# Lecture Notes: Substitutions in a Three-Helix Minibinder Against a DUF4952 Domain-Containing Protein

The target is a DUF4952 domain-containing protein from Acaryochloris; the sequence shown may be one domain of it.

Target sequence: MLGLQPQRLSKQYWQSSFLILSMLLGLVSDQVQAQQPTRVRYSTQGCGDFLARWDKKPAALKFAGCETGEMQQVVVLTSPYTVQGTDAIEIEKFLQREFGMAPLRFLCCGWEVSPAKGTVAPQYGQYIDSEGAKFEVSMFSGETLSNGREAWHQIPEFRIKVETYLGEF

The binder is a 71-residue minibinder of three helices.

Starting design: GLTDEEYREELLRRVIEAYRAGDIEELERLVRELKAFKQRLAEESGGVSAEEREEAAAAYRPAVFLLNALQ

Modelled complex:
Amino acid sequence: MLGLQPQRLSKQYWQSSFLILSMLLGLVSDQVQAQQPTRVRYSTQGCGDFLARWDKKPAALKFAGCETGEMQQVVVLTSPYTVQGTDAIEIEKFLQREFGMAPLRFLCCGWEVSPAKGTVAPQYGQYIDSEGAKFEVSMFSGETLSNGREAWHQIPEFRIKVETYLGEF
Amino acid sequence: GLTDEEYREELLRRVIEAYRAGDIEELERLVRELKAFKQRLAEESGGVSAEEREEAAAAYRPAVFLLNALQ
Repeated sequence: MLGLQPQRLSKQYWQSSFLILSMLLGLVSDQVQAQQPTRVRYSTQGCGDFLARWDKKPAALKFAGCETGEMQQVVVLTSPYTVQGTDAIEIEKFLQREFGMAPLRFLCCGWEVSPAKGTVAPQYGQYIDSEGAKFEVSMFSGETLSNGREAWHQIPEFRIKVETYLGEF
Repeated sequence: GLTDEEYREELLRRVIEAYRAGDIEELERLVRELKAFKQRLAEESGGVSAEEREEAAAAYRPAVFLLNALQ
């Protein structure tokens, strides 16, 4: 039983869903959803190197490809990046400055984005592109027992993910 | 009871329902529940990497995204 992310390719499938297609197509998708109090703005630009598109990609980040996935009819676009531990402090500072990401904290056995004071969720970085689509930016380390930032240079790799979710909820 | 995958899928279903209803309090409860689930899976896997912990809690990231979208 795989459950992490149902892997249905779904480009654009969502935007025309309802069969009726759509009749199409287009026609239909915006009319009828029952009253939704808030909807996420969707990007039309597709999967790719989002940081480079925004001119916000430090040279130390290595783009690792953009993946399309699906979870319960929600399409997600994910662009992972990697950085060596020797540059990770600089990248953490950049993501805090540019996207408002909270500093990382150690939870054995790795580093992850901390929550804002008084909240339950990690304070990921946020970005709203020129079309109004919302993205989240996160950073985490590879496995380590090193619980201080002074030892980050010994951690071979940190990962950054830039993600957005597509579809009507 | 439910397997871990079935539990994860049920929590994600409830996340989507709470988001559609605009129910911020329920979404916050679900984020807490998913965080605890992620931590349990990591502990049962023998102290795995941060990457493995994230994979074990695949419903957690979208729950955080949707909660943030309501705020």

Every structure here is predicted, and each change in binding reflects how a structure prediction model rates that mutant's interface; nothing was measured.

All three helices touch the target. On helix 1, E9 hydrogen-bonds to the target's Q72, L12 rests against M71 and Q72, and Y19 and R20 lie against F169. On helix 2, E28, V31 and R32 cover V120, while K38 forms a salt bridge with E112. K35 sits near R105, which has the same charge. Helix 3 mixes both kinds of contact: Y60, P62, V64, F65 and L66 meet largely hydrophobic and aromatic residues, E54 pairs with K161, R61 pairs with E163, and N68 hydrogen-bonds to E136. Each mutant below is compared with the working design, the best one so far.

1. The first substitution is Y60H, on helix 3. Y60 lies against the target's P122. Predicted affinity rises sharply, and H60 enters the working design. H60 still touches P122, but the pose shifts: the binder's R53 gains a salt bridge with E143, and R61 now reaches Y124. Histidine is smaller and more polar than tyrosine, yet the gains elsewhere may matter as much as the swap itself.

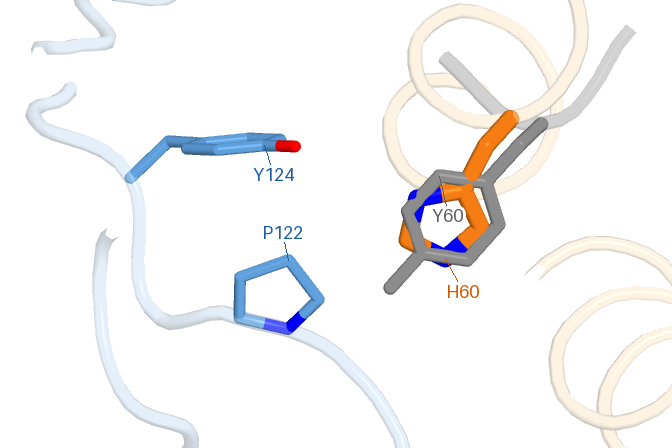
Close-up of Y60H, with the old side chain gray, the new one orange, and the target's P122 and Y124 blue. Each close-up shows one of several predicted models, with close polar atoms joined by dashes; the text counts only contacts that most of the models share.

2. Next is Q39M, on helix 2. Q39 contacts the target's L107, and its side chain hydrogen-bonds to the backbone of C108. Predicted binding is much weaker, so Q39 stays. M39 makes only slight contact with C108 and C109, and the pose moves. Methionine's side chain cannot replace glutamine's hydrogen bond, which probably contributes to the loss.

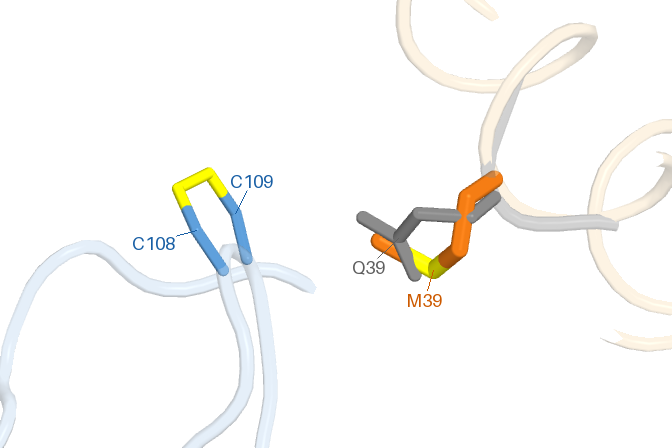
Close-up of Q39M near C108 and C109, with the old binder laid onto the new pose.

3. This mutant carries two substitutions, V31H on helix 2 and A69M on helix 3. V31 rests against A121, and A69 only grazes V40 and K134. The mutant ranks far worse, and the working design is unchanged. The model settles on no reliable placement for it, so there are no new contacts to read. Polar histidine may suit hydrophobic A121 poorly, but the pair cannot be separated.

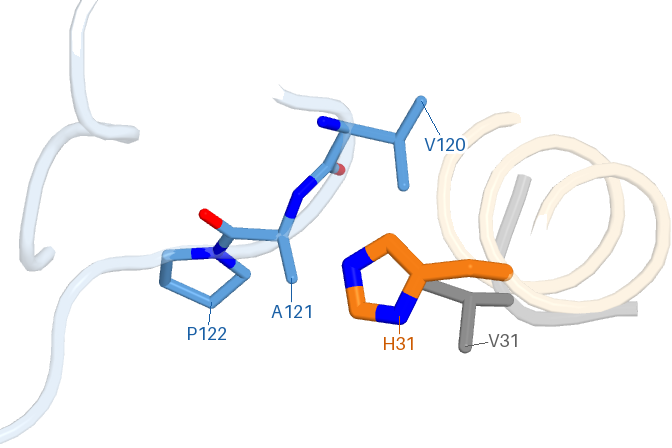
Close-up of V31H near V120, A121 and P122, with the variant laid onto the earlier design's pose.

4. R32E reverses a charge on helix 2, where R32 lies along the target's V120. Predicted affinity falls steeply, and R32 is retained. E32 still touches V120, but hydrogen bonds from E9 to Q72 and from Q39 to C108 disappear, as does the salt bridge between K35 and E112. Since the local contact survives, the reversed charge is the likelier problem, on a helix whose lysines face acidic E112.

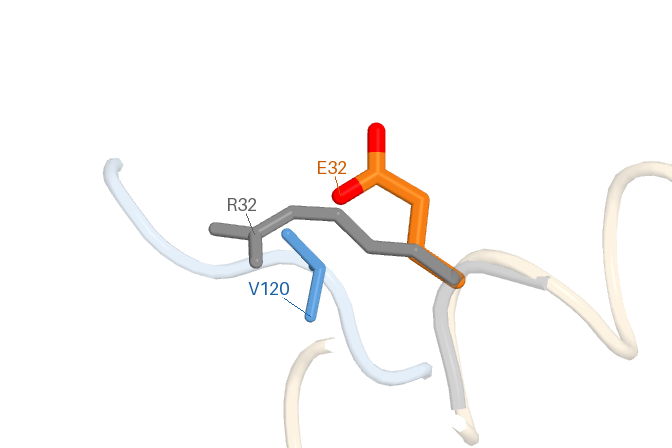
Close-up of R32E near V120, with the old binder laid onto the new pose.

5. L70Q changes a residue near the end of helix 3 that has no lasting contact with the target. Even so, the mutant's predicted binding is far weaker, and L70 stays. No dependable pose emerges. The contacts do not explain this result; L70 may support the binder's own fold, where a polar side chain could be less welcome.

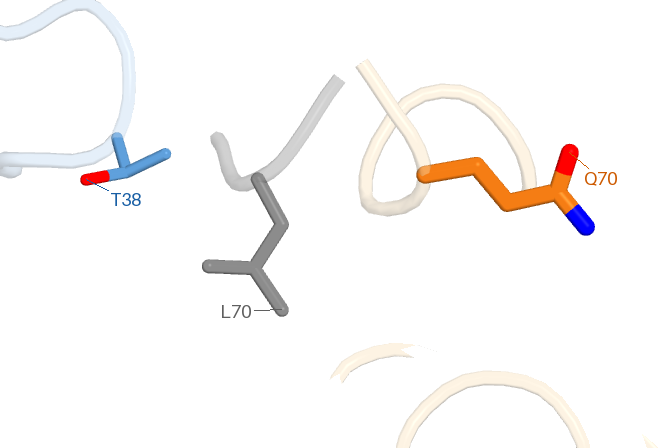
Close-up of L70Q near T38, with the variant laid onto the earlier design's pose.

6. Two substitutions come together here: K35Y on helix 2 and R61N on helix 3. K35 sits between opposite influences, bridging to E112 while close to like-charged R105. R61 touches Y124 and E163, pairs with E163, and lies near like-charged K161. The double mutant ranks far worse and is set aside. Its pose is unreliable. Both substitutions remove a positive charge that faces an acidic target residue, a plausible cause, though neither can be blamed alone.

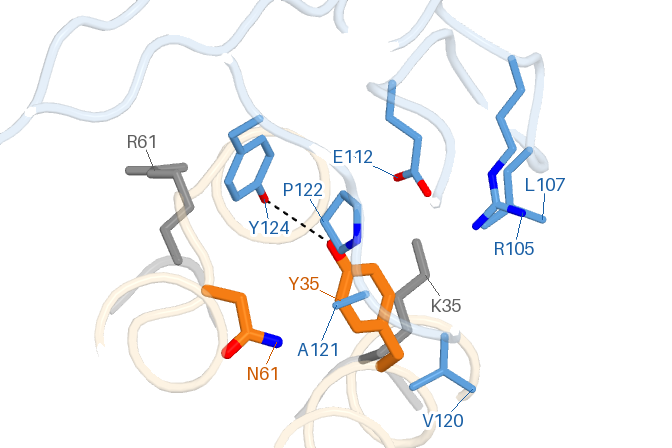
Close-up of K35Y and R61N, with target residues including R105, E112, P122 and Y124.

7. Q39R returns to the helix 2 glutamine that touches L107 and hydrogen-bonds to the backbone of C108. Predicted affinity is much lower, and Q39 remains. R39 makes only light contact with L107 and E112, although V31 gains contact with V120. Arginine can form hydrogen bonds, but here the one to C108 is absent, and a long charged side chain probably fits less well beside L107.

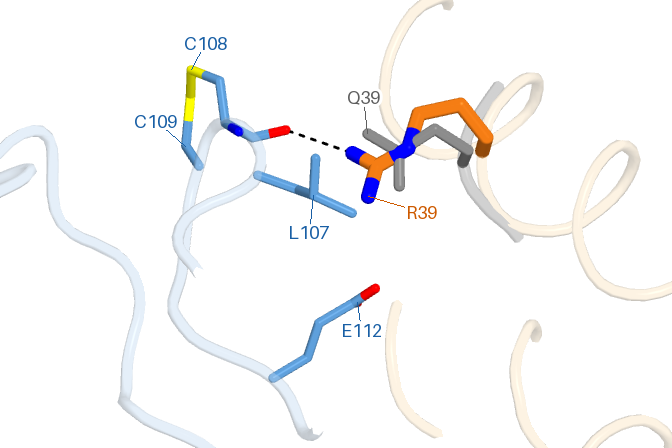
Close-up of Q39R near L107, C108, C109 and E112.

8. Y19E on helix 1 is paired with R61K on helix 3. Y19 lies against the target's F169; R61 contacts Y124 and bridges to E163. Predicted binding weakens greatly, so neither substitution is kept. The model offers no trustworthy pose. Glutamate gives up an aromatic partner for F169, whereas lysine at least keeps R61's charge, but the test does not divide the loss between them.

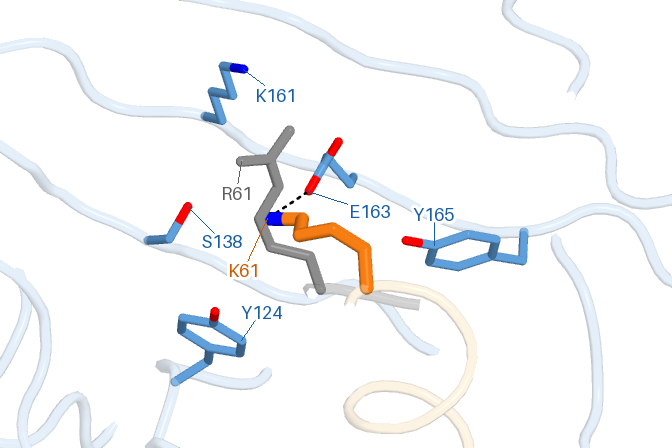
Close-up of R61K, with Y124, S138, K161, E163 and Y165 drawn on the target.

9. L70T tries another polar side chain at helix 3's L70, which has no steady partner on the target. The mutant ranks far below the working design, which stands. Again the pose cannot be trusted, and no target contact accounts for the drop. Like glutamine, threonine is more polar than leucine, so a role for L70 inside the binder remains a reasonable guess.

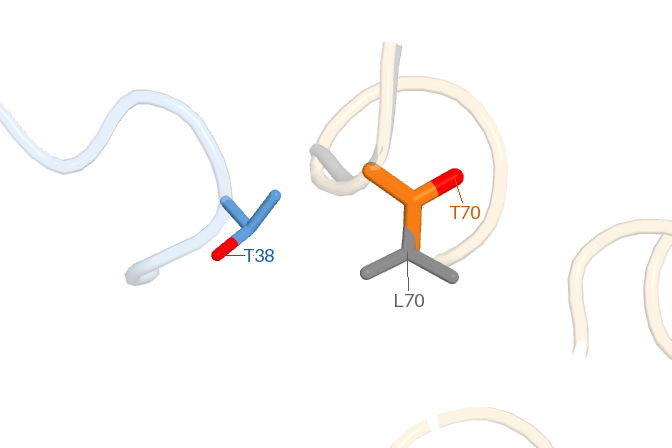
Close-up of L70T near T38, with the variant laid onto the earlier design's pose.

10. A69W puts a large aromatic side chain on helix 3, where A69 only brushes V40 and K134. Predicted affinity drops heavily, and A69 is kept. W69 does lie against K134, and R61 gains a hydrogen bond to S138. But the pose shifts, costing the salt bridges from K38 to E112 and from R53 to E143, along with Q39's hydrogen bond to C108. Tryptophan's bulk probably forces this rearrangement.

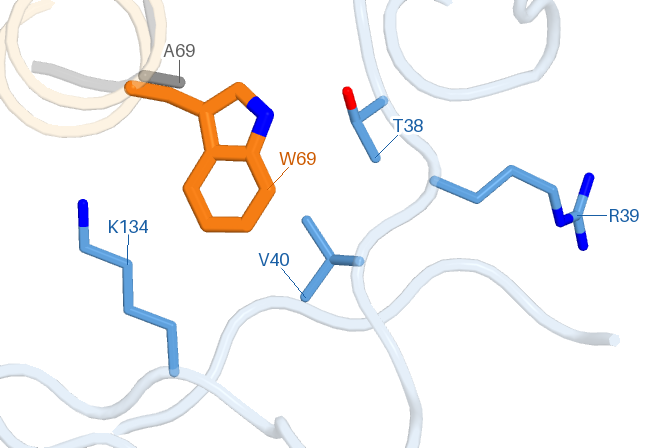
Close-up of A69W near T38, R39, V40 and K134, with the old binder laid onto the new pose.

11. I16N on helix 1 is combined with H60F on helix 3. I16 contacts Q72 and F169, while H60 touches P122. The pair is predicted to bind much more weakly, and both original residues stay. N16 barely meets F169, F60 has no stable contact, and the shifted pose loses E9's backbone hydrogen bond to Q72 and K35's bridge to E112. Polar asparagine is a poor replacement for isoleucine beside F169, but F60 may share the blame.

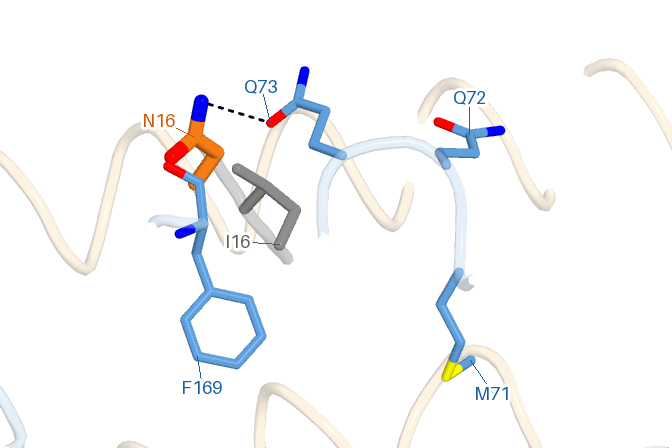
Close-up of I16N, with M71, Q72, Q73 and F169 drawn on the target.

12. L12I on helix 1 is joined by K35Q on helix 2. L12 rests against M71 and Q72; K35 bridges to E112 but sits close to like-charged R105. Predicted affinity is higher, and the working design now carries I12 and Q35. I12 keeps the same neighbors, and Q35 hydrogen-bonds to E112. Neutral glutamine likely relieves repulsion from R105 while still engaging E112, though the gain belongs to the pair.

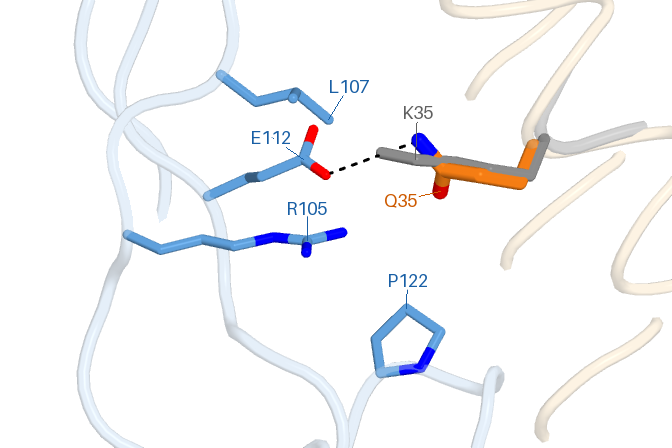
Close-up of K35Q near R105, L107, E112 and P122.

13. V31W on helix 2 arrives with R61K on helix 3. V31 covers A121, and R61 contacts Y124 and pairs with E163. This mutant ranks far worse, leaving the working design as it was. No credible pose is available. Tryptophan may be too bulky where valine fits against A121, but R61K was present as well, so the cause stays open.

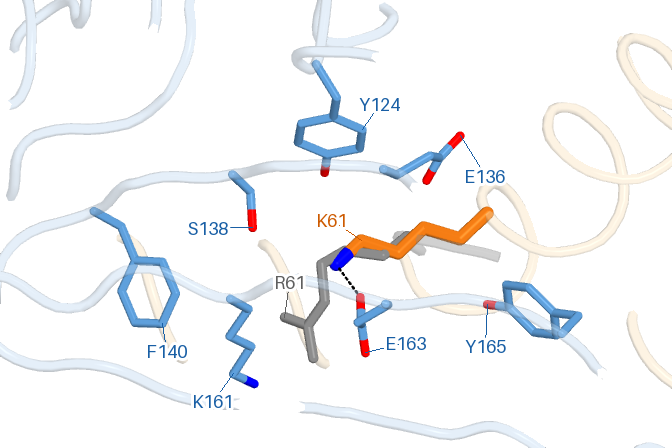
Close-up of R61K, with target residues including Y124, K161, E163 and Y165.

14. Q35W replaces the helix 2 glutamine that hydrogen-bonds to E112. Predicted binding is weaker, though not drastically, and Q35 stays. W35 lies against R105, P115, V120 and P122, and R53 picks up new bonds to L107 and E112. Against that, Q39 loses its hydrogen bond to C108 and V64 its contact with A121. More contact area does not pay here, perhaps because the large side chain disturbs its neighbors.

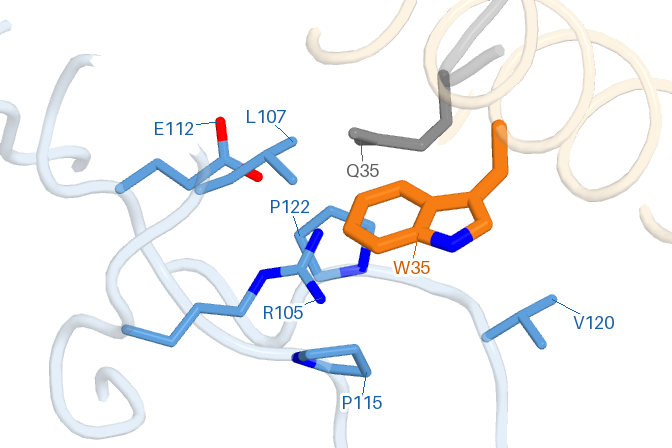
Close-up of Q35W near R105, L107, E112, P115, V120 and P122.

15. A42L enlarges a small residue on helix 2 that just grazes C108. Predicted affinity is essentially unchanged, so A42 is kept. L42 finds no lasting partner, and the pose shifts. I16 gains contact with Q72 and F169, and G47's backbone hydrogen-bonds to E143, while E9 loses its backbone bond to Q72 and R61 its packing against E163. These gains and losses may roughly cancel.

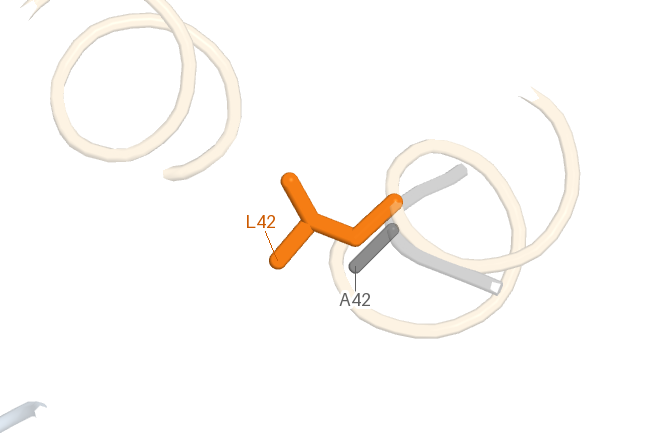
Close-up of A42L, with the old binder laid onto the new pose and no target residue close enough to be drawn.

16. A59R places a long, charged side chain on helix 3, where A59 lightly touches M71. The mutant's predicted affinity is far lower, and A59 remains. R59 also touches M71 only lightly. Meanwhile the pose moves, E9 loses both hydrogen bonds to Q72, and I12 leaves M71. A large charged group beside hydrophobic M71 is a likely source of the disruption.

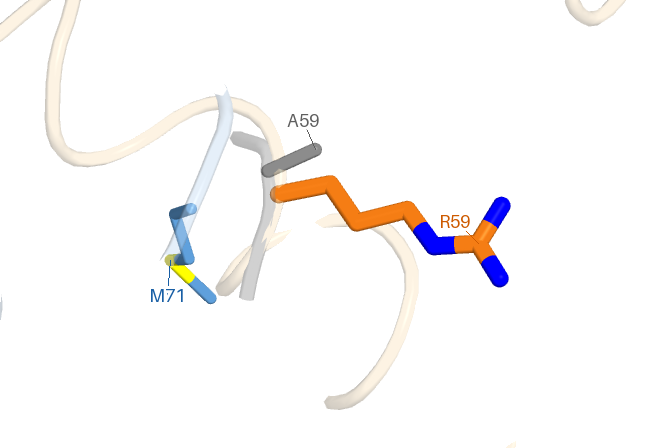
Close-up of A59R near M71.

17. V64Y swaps a compact helix 3 side chain that meets A121 and Y124 for a larger aromatic one. Predicted binding weakens severely, and V64 is retained. Y64 touches A121, P122 and Y124, one more residue than before. Elsewhere, E9 loses a hydrogen bond to Q72, I16 leaves V74, and Q35 trades its bond to E112 for one to the backbone of V120. Tyrosine's size probably shifts the binder away from its better fit.

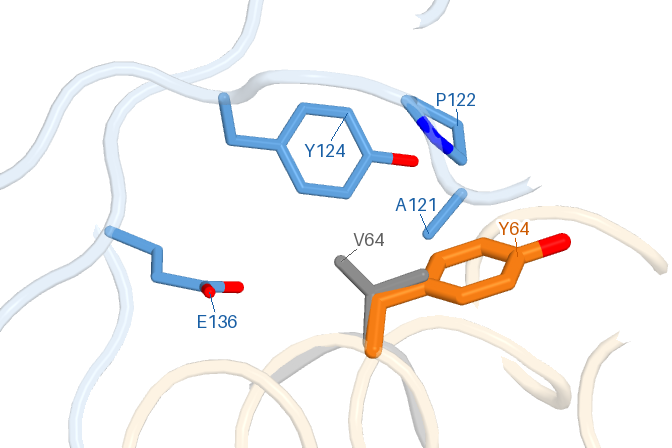
Close-up of V64Y near A121, P122, Y124 and E136.

18. Q39I tests a hydrophobic, branched side chain at helix 2's Q39, which touches L107 and hydrogen-bonds to the backbone of C108. The mutant ranks far worse, and Q39 stays. I39 still lies against L107 but cannot make the side-chain hydrogen bond. On helix 3, N68 gains a hydrogen bond to E136 as F65 loses one. With the L107 contact intact, the missing bond to C108 is the likeliest cause.

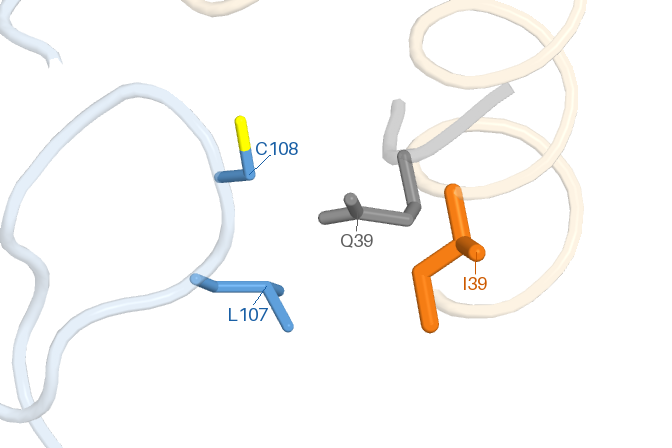
Close-up of Q39I near L107 and C108.

19. P62M changes a helix 3 proline that rests against M71 and Y165. Predicted affinity rises, and M62 joins the working design. M62 keeps both neighbors, adds V74, and makes a backbone hydrogen bond to Y165. R61 also contacts K161, and N68 bonds to E136, while F65 loses its backbone bond there. Methionine's longer hydrophobic side chain plausibly covers this patch better.

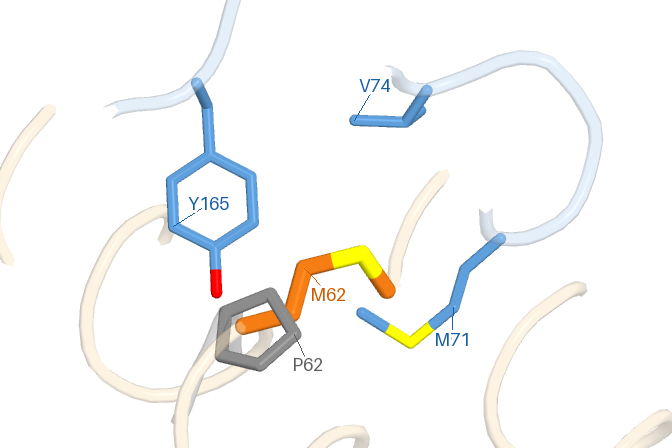
Close-up of P62M near M71, V74 and Y165.

The best design overall is this last one, which carries L12I, K35Q, Y60H and P62M and is predicted to bind far more strongly than the starting design.

Final design: GLTDEEYREELIRRVIEAYRAGDIEELERLVRELQAFKQRLAEESGGVSAEEREEAAAAHRMAVFLLNALQ

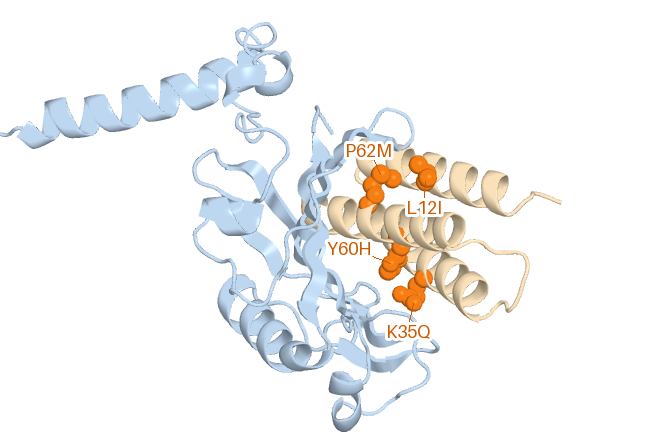
The whole final complex, with the target pale blue, the binder pale orange, and the side chains that differ from the start shown as orange spheres.

What does this target want from a binder? The predictions favor a hydrophobic face with a few well-placed polar contacts. At position 62, a flexible hydrophobic side chain suits M71, V74 and Y165, and methionine outranks proline. Position 12 accepts isoleucine against M71 and Q72, though it was tested only together with K35Q. Position 64 favors compact valine over tyrosine beside A121 and Y124. At position 60, histidine outranks tyrosine next to P122; phenylalanine appeared only in a losing pair.

Position 39 gives the clearest polar lesson. Methionine, arginine and isoleucine all rank far below glutamine, and all lack its hydrogen bond to the backbone of C108. Position 35 sits between E112 and R105: glutamine did well alongside L12I, and tryptophan in its place ranks worse. Arginine at 32 is strongly preferred to glutamate. Arginine at 61, which pairs with E163, is worth keeping, but every change there came with another substitution, so its own importance is unproven.

The predictions also advise against bulk or charge at small helix 3 positions, as A69W and A59R show, and against polar residues at L70, even though it has no steady contact with the target. Leucine at 42 brings no clear gain. Doubt remains about positions 16, 19 and 31, whose substitutions were tried only in pairs. Adding contacts is not enough: W35, W69 and Y64 all gain some, yet each ranks worse as contacts elsewhere are lost.